A protein surface that mixes greasy side chains with charges and exposed backbone sets an antibody an awkward chemical problem. Covering the nonpolar parts also strips water from their polar neighbours, which then need new partners. The site considered here, on the flavodoxin-like domain of the sulfite reductase [NADPH] flavoprotein alpha-component from Thiocapsa roseopersicina, was such a surface.

Target sequence: ITILFGSQTGNAKAVAEQLGARASEQGMDARVISMGDFNPRKLSKEQWVLIVVSTHGEGEPPENAYALHAFIQDQGAGRLEQLPFAVLGLGDSSYEHFCRTAVDFDRRLAELGAQRILPLQCCALDYRSDTERWSSDAL

Starting antibody Fv: VH: QVQLVQSGAEVKKPGASVKVSCKAFGYTFTSHNMHWVRQAPGQGLEWVGWIATLTGITNYAQKFQGRVTMTRDTSISTAYMELSRLRSDDTAVYYCARNNEVILADDIWGQGTMVTVSS VL: DIQMTQSPSSVSASVGDRVTIACRASESVIDYLNWYQQRPGKAPQLLIYAASNLHSGVPSRFSGSGSGTDFTLTINSLQPEDFATYYCQQLLQLPFTFGGGTKLEIK

Here is the predicted structure of the unmutated complex.
């Protein structure tokens, strides 16, 4: 299982690291990787992908998610047939586009052939209980 | 031709269980999730849950948690919904629906299975 | 749970009329909102996905609009075959709740 995070202020990183620790406690081979350190072309080689990503400003991805976000939006991105995935978004719900980056990942991965195993979860200001439930369901 | 064919009507007593089948034709069964939706007589639609047909992972509405079990057999392209400890307010038509991953919508529906729970 | 409220619960209209049906979510569902048509005795059929996208084979007299919490389904130039009950459904947050339905009757 590969957990990819995009985080500006560290919140998505912390959630991803807690998810990875829980997966390892359950005996799974879990990898927690910053999107900035991940080669987008290797996405098609993954067996199971969990995306934890924040949205900043008026709908912009965090800096370390920019390359992966752009890659999957490109028409030349490869197919991801039958790749199990789930997306968790963090943001401030007072903004109209607070979960835009997560929506982009959720829709584009499905368009490329991946199979959603959980609905997109958008979490706002008091996100700890929502992320705990999503993390438990994702495992 | 893409279609979903469900098992026939069932009459059950309170406390029993029912298992409804839904066989898929005309598409790759493991490419899309299967949703289950019910409709009590004269009432609206109520979402019961889904199963990821590739992995077997399930998500249930809280109302049904502990009483519903969704499974699938990929070798025969068939999904199942089992509802236990039936009560009279479980009387409904139960639909399976393919949730198209690309558009995130129930684009193909089965014909429905009437389940009647009566003393 | 996100509650989906449809209005009106029923409407009577004549062939050729323009009909608008509203759907309101208790929380933002972004544009994760679908519309279904259910003719009497039949399974529902998909009309519109992602708030405004017309499903393949659906007549162009149907359209959807809205985002966030307020959504509408519009039928231009109502036809006799449009006699049905219409449901909205949100697919952002579990459980994927439906609206209570709007029954459209032809005068």
């Amino acid at each position: 299982i590969t957990i990819l995070f995009g985080s500006q202020t560290g919140n998505a990183k912390a959630v991803a690291e807690q998810l990875g620790a829980r997966a390892s406690e359950q005996g799974m081979d879990a990898r927690v990787i910053s999107m900035g350190d991940f080669n987008p072309r290797k996405l098609s080689k993954e067996q199971w992908v969990l995306i934890v990503v924040s949205t900043h400003g008026e709908g912009e991805p965090p800096e370390n998610a920019y390359a992966l976000h752009a890659f999957i939006q490109d028409q030349g991105a490869g197919r991801l047939e039958q790749l199990p995935f789930a997306v968790l978004g963090l943001g401030d719900s007072s903004y109209e586009h607070f979960c835009r980056t997560a929506v982009d990942f959720d829709r584009r991965l499905a368009e490329l052939g991946a199979q959603r195993i959980l609905p997109l979860q958008c979490c706002a200001l008091d996100y700890r209980s929502d992320t705990e439930r999503w993390s438990s369901d994702a495992l | 031709q893409v279609q979903l064919v469900q098992s026939g009507a069932e009459v059950k007593k309170p406390g029993a269980s029912v298992k409804v089948s839904c066989k898929a034709f005309g598409y790759t069964f493991t490419s899309h999730n299967m949703h289950w939706v019910r409709q009590a007589p004269g009432q609206g639609l109520e979402w019961v849950g889904w199963i990821a047909t590739l992995t077997g992972i399930t998500n249930y509405a809280q109302k049904f948690q502990g009483r519903v079990t969704m499974t699938r057999d990929t070798s025969i392209s068939t999904a199942y919904m089992e509802l236990s400890r039936l009560r009279s307010d479980d009387t409904a038509v139960y639909y399976c629906a393919r949730n198209n991953e690309v558009i995130l919508a129930d684009d193909i529906w089965g014909q429905g299975t009437m389940v009647t729970v009566s003393s | 749970d996100i509650q989906m409220t449809q209005s009106p619960s029923s409407v009577s209209a004549s062939v050729g009329d323009r009909v608008t049906i509203a759907c309101r979510a208790s929380e933002s569902v972004i544009d994760y909102l679908n519309w279904y048509q259910q003719r009497p005795g039949k399974a529902p059929q998909l009309l519109i996905y992602a708030a405004s996208n017309l499903h393949s084979g659906v007549p162009s007299r149907f359209s959807g609009s809205g985002s966030g919490t307020d959504f509408t389904l519009t039928i231009n130039s109502l036809q006799p075959e449009d006699f049905a009950t219409y449901y909205c459904q949100q697919l952002l947050q579990l459980p994927f709740t439906f609206g209570g339905g709007t029954k459209l009757e032809i005068k």

All structures and outcomes here came from computational prediction, and real binding may differ. Antibody residues are marked HC (heavy chain) or LC (light chain), and unmarked residues belong to the target. Numbering runs sequentially along each chain.

The site centred on a target loop running from Q115 to L120. In the starting model, the heavy chain met Q115 with hydrogen bonds and laid HC W50 along R116 to P119, while the light chain covered P119, L120 and the helix carrying R107. Each design was made from, and compared with, the template, meaning the best sequence up to that point.

## Design 1: LC D31L

LC D31L, in CDR-L1, was predicted to impair binding severely. The aspartate had formed a salt bridge with target R107. Leucine is similar in size but offers an arginine no charge, and the antibody could no longer be placed reliably on the target. The ion pair was probably an important anchor, and the starting sequence remained the template.

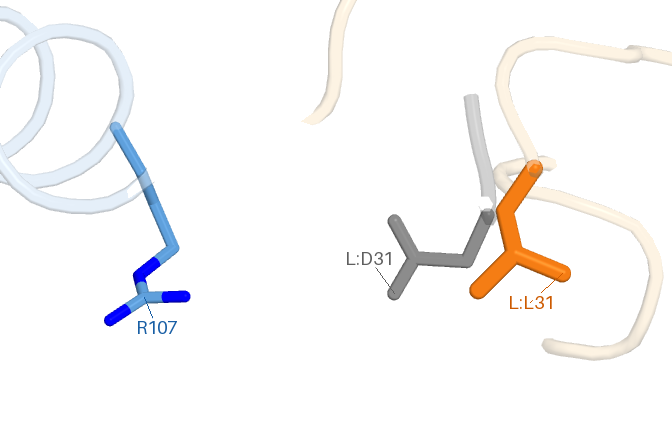
LC D31L near R107, with the old side chain in gray, the new one in orange and the target residue in blue. The close-ups each come from a single predicted structure, whose polar contacts are dashed; the text counts only contacts that most of the models share.

## Design 2: HC N33S+V102A

Together, HC N33S+V102A were predicted to improve binding greatly. In CDR-H1, asparagine had hydrogen-bonded to Q115 and the R116 backbone, whereas serine only grazed Q115. In CDR-H3, alanine kept valine's contact with E111. Elsewhere, HC T53 and HC E101 gained backbone hydrogen bonds to Q115 and R116 respectively, and HC T55 reached target W48. Smaller side chains may have let the loops settle better, though this design could not separate the two mutations. It became the template.

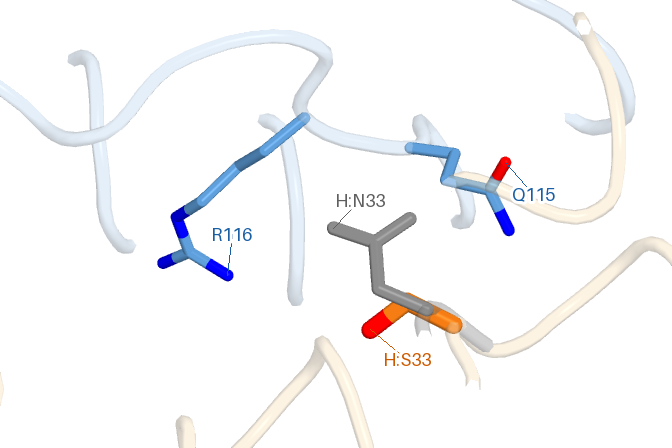
HC N33S beside target Q115 and R116.

## Design 3: HC L104Y

A slight improvement in binding was predicted for HC L104Y in CDR-H3. Both leucine and tyrosine rested against R116, while HC L54 lost its packing against Q115. A flat aromatic ring can suit arginine's positively charged group better than a branched aliphatic chain, which may explain the gain. The tyrosine was carried forward.

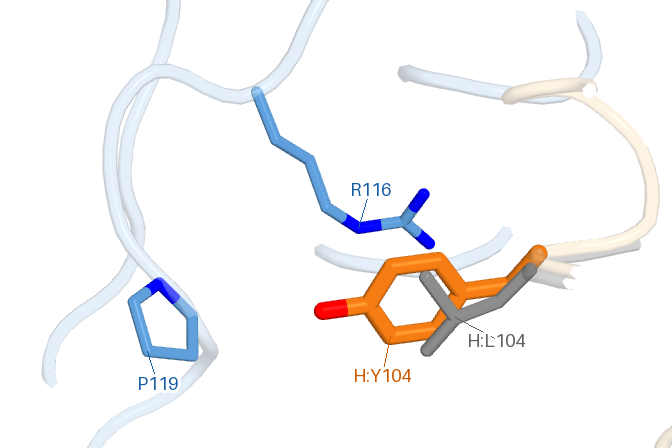
HC L104Y with target R116 and P119.

## Design 4: HC T30S+T55D

HC T30S+T55D was predicted to impair binding sharply and was dropped. In the template, HC T30 of CDR-H1 hydrogen-bonded to Q82 and, through its backbone, to Q115, while HC T55 of CDR-H2 lay against W48 and P84. The mutant gave no trustworthy arrangement of the complex. A charge beside that nonpolar patch was a plausible cause, but the serine could also have contributed.

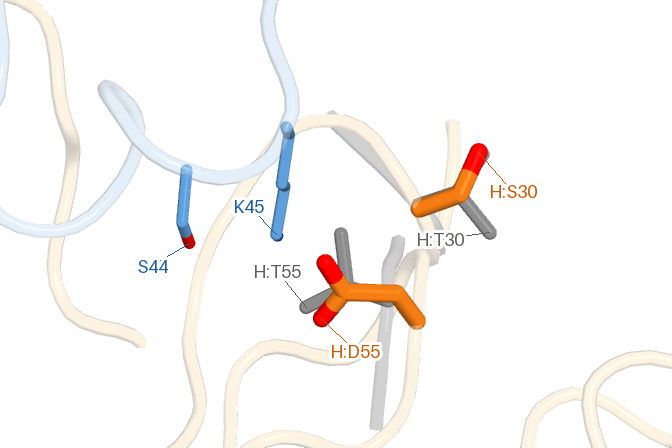
HC T30S+T55D with target S44 and K45, the old binder laid onto the new pose.

## Design 5: HC S31H

Predicted binding was essentially unchanged by HC S31H in CDR-H1. Serine had only skimmed E81, Q82 and Q115. The larger histidine leaned on E81, but hydrogen bonds from HC T30 to Q82 and from the HC H32 backbone to Q115 disappeared. Gains and losses may have cancelled, and the template kept its serine.

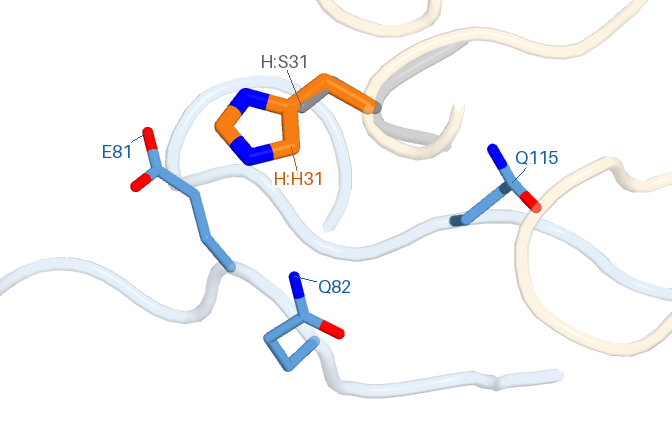
HC S31H near target E81, Q82 and Q115.

## Design 6: HC E101S

HC E101S, in CDR-H3, made little difference to predicted binding and was not kept. Glutamate had lain against Q115 and held R116 by a salt bridge and a backbone hydrogen bond. Serine bonded to the backbone of A114 instead. The salt bridge apparently added little net benefit, as can happen when pairing two charges only just repays the cost of taking them from water.

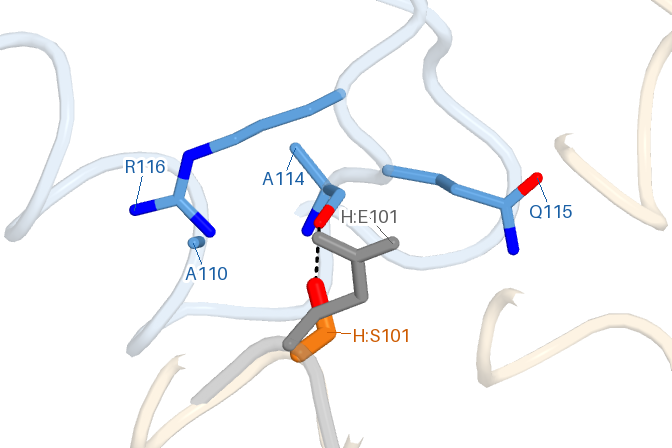
HC E101S among target A110, A114, Q115 and R116.

## Design 7: HC E101N+A102V

The CDR-H3 pair HC E101N+A102V was predicted to impair binding. Asparagine gave up the salt bridge but hydrogen-bonded to the backbones of A114 and R116. Valine pressed against E111, which the template's alanine only brushed. Meanwhile, HC T30 and HC H32 lost their backbone bonds to Q115, and HC W50 came away from R116. The returning valine's bulk may have unsettled the fit, although either mutation could have been responsible. Neither was retained.

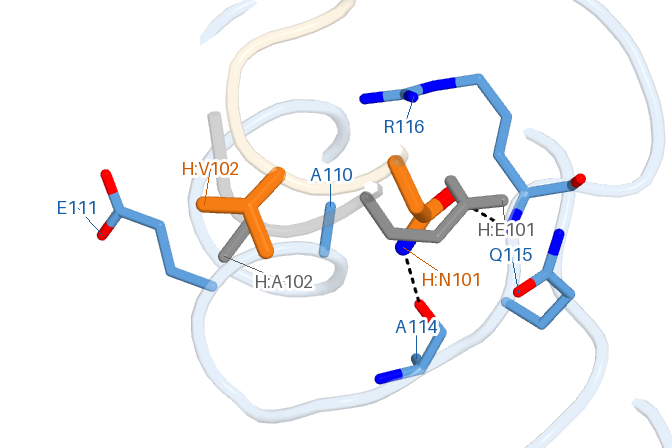
HC E101N+A102V with target A110, E111 and A114 to R116.

## Design 8: HC E101T

With HC E101T, binding was predicted to stay about level. Threonine traded glutamate's contacts with Q115 and R116 for packing against A110, a small nonpolar partner suited to its methyl group. Some nearby hydrogen bonds to Q82 and Q115 also lapsed. The charge again seemed dispensable, and the template stood.

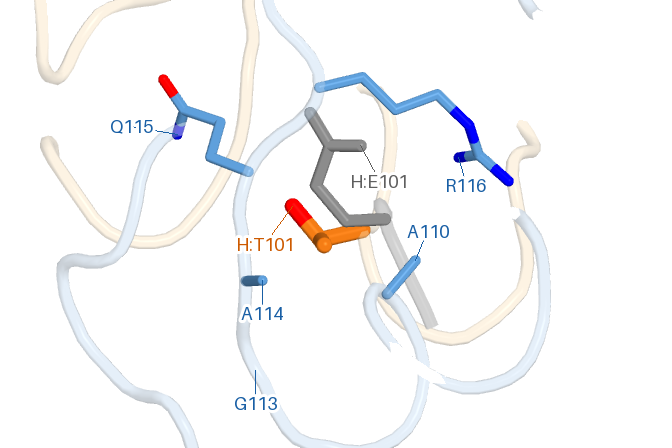
HC E101T beside target A110 and G113 to R116.

## Design 9: HC W50D+N59V

HC W50D+N59V, both in CDR-H2, was predicted to impair binding and was set aside. Tryptophan had spanned R116, I117, L118 and P119, whereas aspartate found no lasting partner. Valine's side chain could not replace asparagine's hydrogen bond to the I117 backbone and made only glancing contact. The design thus removed both a broad nonpolar cover and a polar link from the central loop, and either loss might have mattered.

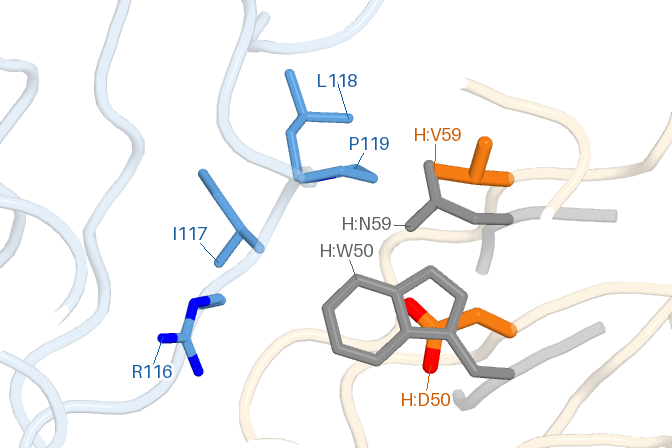
HC W50D+N59V along target R116 to P119.

## Design 10: HC I57K

HC I57K in CDR-H2 was predicted to improve binding slightly. Isoleucine had sat against W48 and I117. Lysine let go of W48, kept I117 and added a hydrogen bond to the backbone of D137. Its hydrocarbon stem and amine tip probably suited a spot where nonpolar surface bordered an available backbone carbonyl. This design became the template.

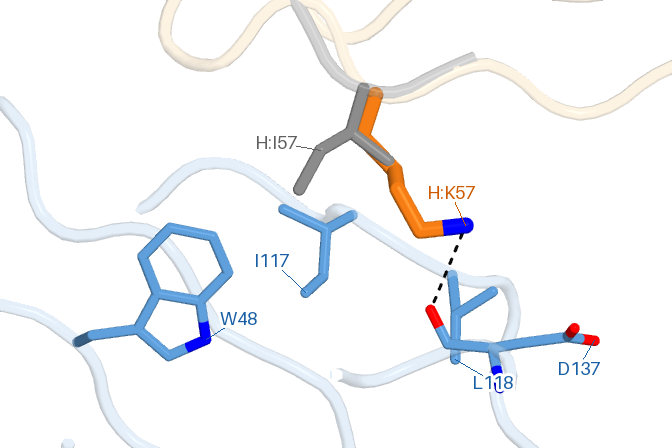
HC I57K with target W48, I117, L118 and D137.

## Design 11: HC A52M

No appreciable change in binding was predicted for HC A52M in CDR-H2. Alanine had touched I117, and methionine extended that contact to Q115 and R116. However, HC W50 lost R116, and the backbone bonds around Q115 were reshuffled. The flexible chain seemed to fit at its neighbours' expense, and the template kept alanine.

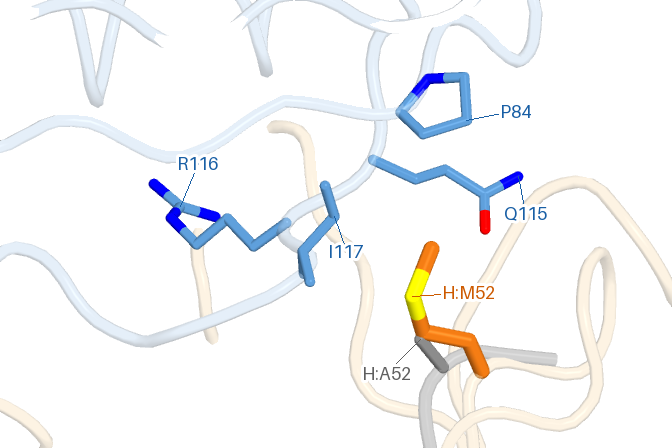
HC A52M near target P84, Q115, R116 and I117.

## Design 12: HC E101A

HC E101A left predicted binding much as it was. Alanine made only faint contact with A110, A114 and R116, with no salt bridge. Since a plain methyl group did about as well as glutamate, this position appeared to need neither a charge nor a polar side chain. The mutation was not carried forward.

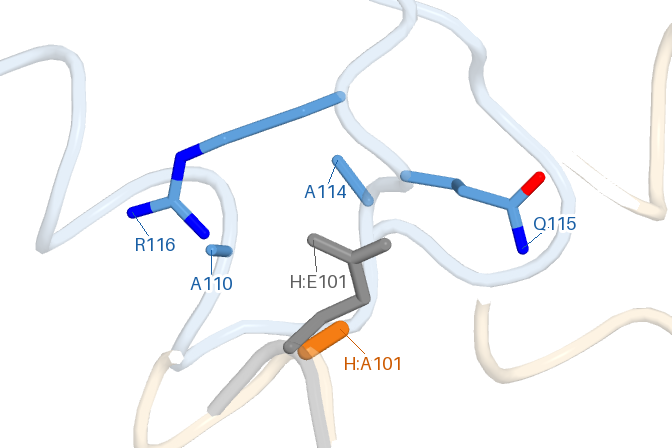
HC E101A among target A110, A114, Q115 and R116.

## Design 13: HC S31H

Tried on the template that now carried HC K57, HC S31H was again neutral for predicted binding. Histidine turned serine's light touch on E81 into firmer contact, while the same neighbouring hydrogen bonds to Q82 and Q115 were lost, along with the contact between HC A52 and I117. Reaching E81 seemed to bring no net reward, so serine stayed.

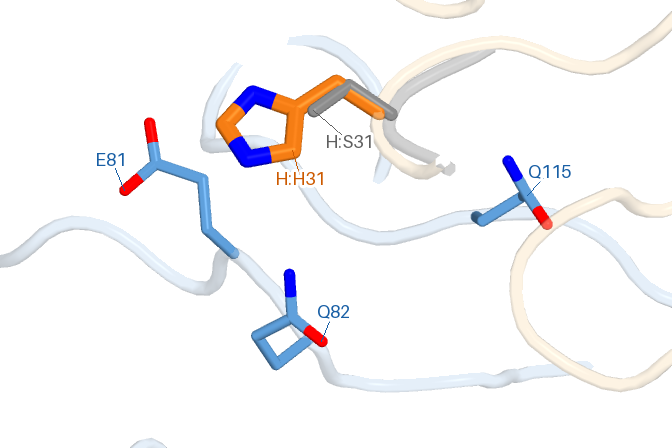
HC S31H beside target E81, Q82 and Q115.

## Design 14: HC A52W

HC A52W was predicted to impair binding heavily and was discarded. Where alanine had met only I117, tryptophan contacted R116, I117 and L118 and hydrogen-bonded to the I117 backbone. But the antibody shifted on the target, and HC T30 and HC H32 lost their hydrogen bonds around Q82 and Q115. Unlike methionine, the rigid ring system probably could not bend to fit the space, so its own contacts came at the cost of the wider interface.

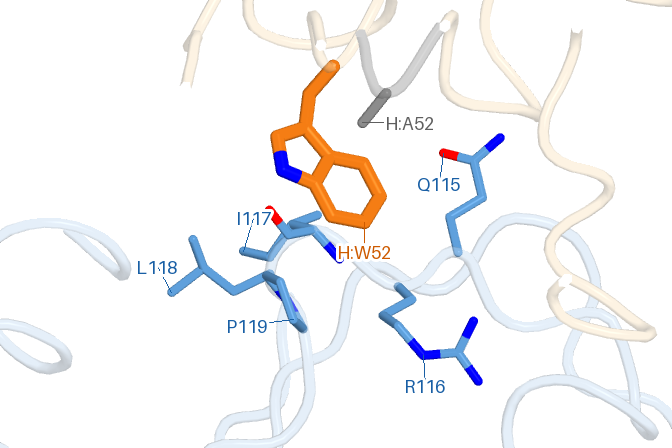
HC A52W against target Q115 to P119.

## Design 15: HC H32N+E101S

Binding was predicted to hold steady with HC H32N+E101S. In CDR-H1, histidine's backbone hydrogen bond to Q115 gave way to a marginal contact from asparagine. Serine once more swapped glutamate's interactions for a bond to the A114 backbone. Neither the lost backbone bond nor the salt bridge looked essential, and the template was unchanged.

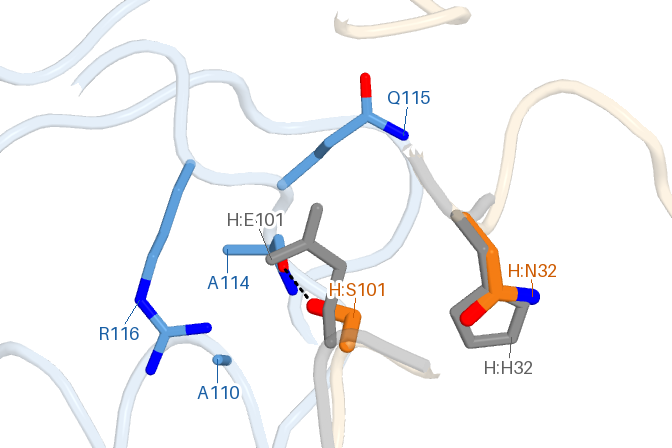
HC H32N+E101S with target A110, A114, Q115 and R116.

## Design 16: HC S31N+E101N

HC S31N+E101N had no clear effect on predicted binding and was not adopted. HC N31 reached further than serine and hydrogen-bonded to Q82. HC N101 stayed against Q115 and bonded to the A114 backbone in place of the links to R116. Because that asparagine was tolerated here, valine became the likelier cause of the setback in design 7, although the surrounding sequences differed.

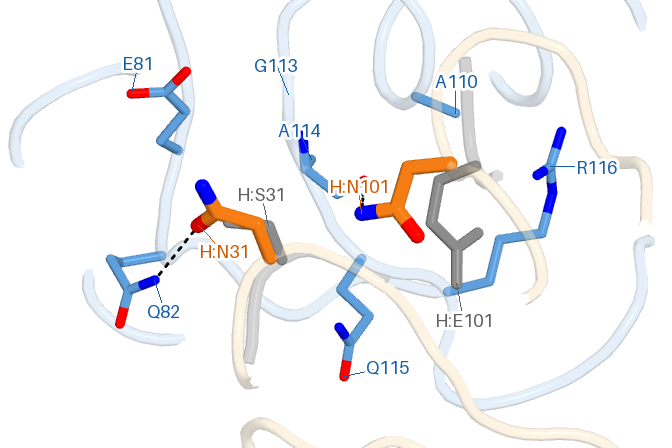
HC S31N+E101N with target residues including Q82, A114, Q115 and R116.

## Design 17: HC A52H+K57H

The CDR-H2 combination HC A52H+K57H was predicted to impair binding. HC H57 preserved lysine's contacts with I117 and the D137 backbone. HC H52 spread beyond alanine's reach to P84 and Q115, bonding to the latter's backbone, while HC W50 lost R116 and HC L54 lost P84. Crowding by a ring at HC position 52 would fit these changes, but a cost from replacing lysine could not be excluded. The template took neither mutation.

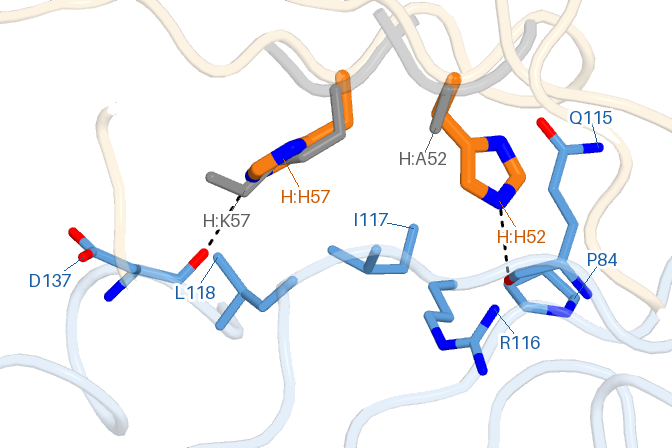
HC A52H+K57H near target P84, Q115 to L118 and D137.

## Design 18: HC S33N

Restoring the starting residue with HC S33N left predicted binding about the same, and serine was kept. Asparagine recovered the hydrogen bonds to Q115 and the R116 backbone that serine lacked, while HC H32 lost its backbone bond to Q115 and HC W50 lost P119. This suggested that the large gain in design 2 owed more to HC V102A, though that mutation was never made alone.

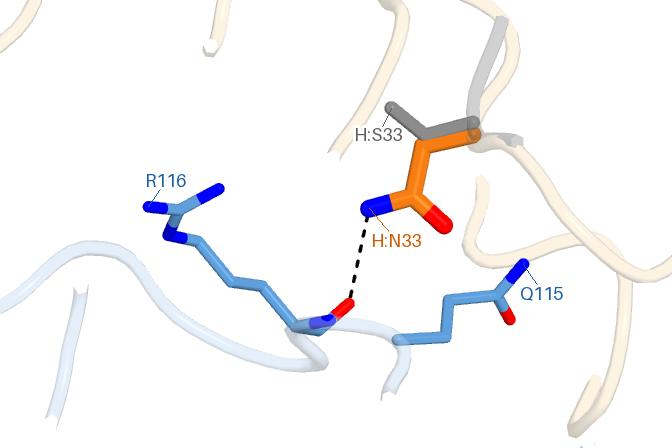
HC S33N beside target Q115 and R116.

## Design 19: HC H32L+A52Y

HC H32L+A52Y was predicted to impair binding greatly and was not kept. Leucine hardly met Q115, and the backbone bond made by histidine was gone. Tyrosine retained alanine's contact with I117 and added packing and a hydrogen bond at Q115, but HC W50 lost R116 and L118, and HC T30 lost Q82. The result echoed the other rings at HC position 52, although leucine may have shared the blame.

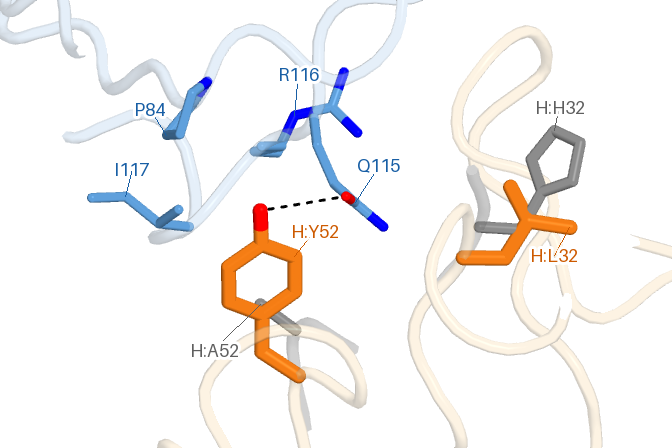
HC H32L+A52Y with target P84, Q115, R116 and I117.

## What the predictions favored

The best sequence overall was design 10, which carried HC N33S+I57K+V102A+L104Y. It was predicted to bind far better than the starting antibody, and its interface was modelled with confidence.

Final sequence: VH: QVQLVQSGAEVKKPGASVKVSCKAFGYTFTSHSMHWVRQAPGQGLEWVGWIATLTGKTNYAQKFQGRVTMTRDTSISTAYMELSRLRSDDTAVYYCARNNEAIYADDIWGQGTMVTVSS VL: DIQMTQSPSSVSASVGDRVTIACRASESVIDYLNWYQQRPGKAPQLLIYAASNLHSGVPSRFSGSGSGTDFTLTINSLQPEDFATYYCQQLLQLPFTFGGGTKLEIK

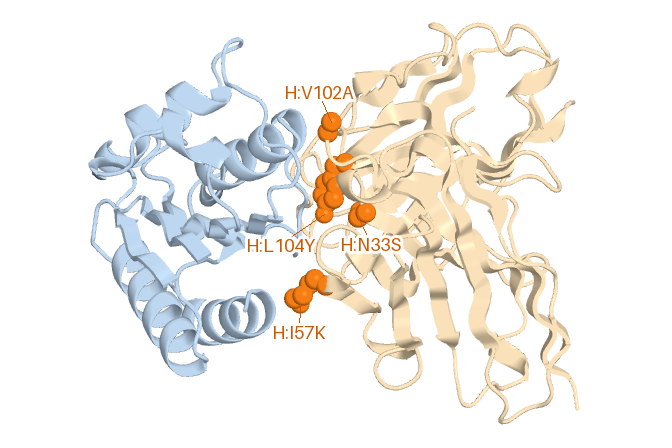
The whole final complex, with the target in pale blue, the binder in pale orange and side chains that differ from the start as orange spheres.

The predictions favored nonpolar cover for the target's central loop, with polar partners along its edges. HC W50 supplied a broad aromatic face, helped by LC L94 and LC F96 at P119 and by LC Y32 between L120 and the helix. HC L54 and HC T55 covered the patch around P84. Hydrogen bonds from HC T30, HC T53 and HC N59 engaged Q82, Q115 and the I117 backbone. Most of these roles rested on modelled contacts or paired mutations, while the case for an acidic LC D31 opposite R107 came from a single substitution.

Small side chains were favored at HC 52 and probably HC 102, with alanine serving at both and flexible methionine tolerated at the former. Lysine at HC 57 and tyrosine at HC 104 each brought a slight predicted gain. HC 31, HC 33 and HC 101 were permissive, even though the last formed a salt bridge.

The predictions argued against rings at HC 52 and against replacing the charge at LC 31 with a nonpolar group. Less directly, they also disfavored an acid beside target W48 and P84, and the joint removal of HC W50 and HC N59. Above all, they favored side chains that fitted the available space over bulky ones that gained contacts by disturbing their neighbours.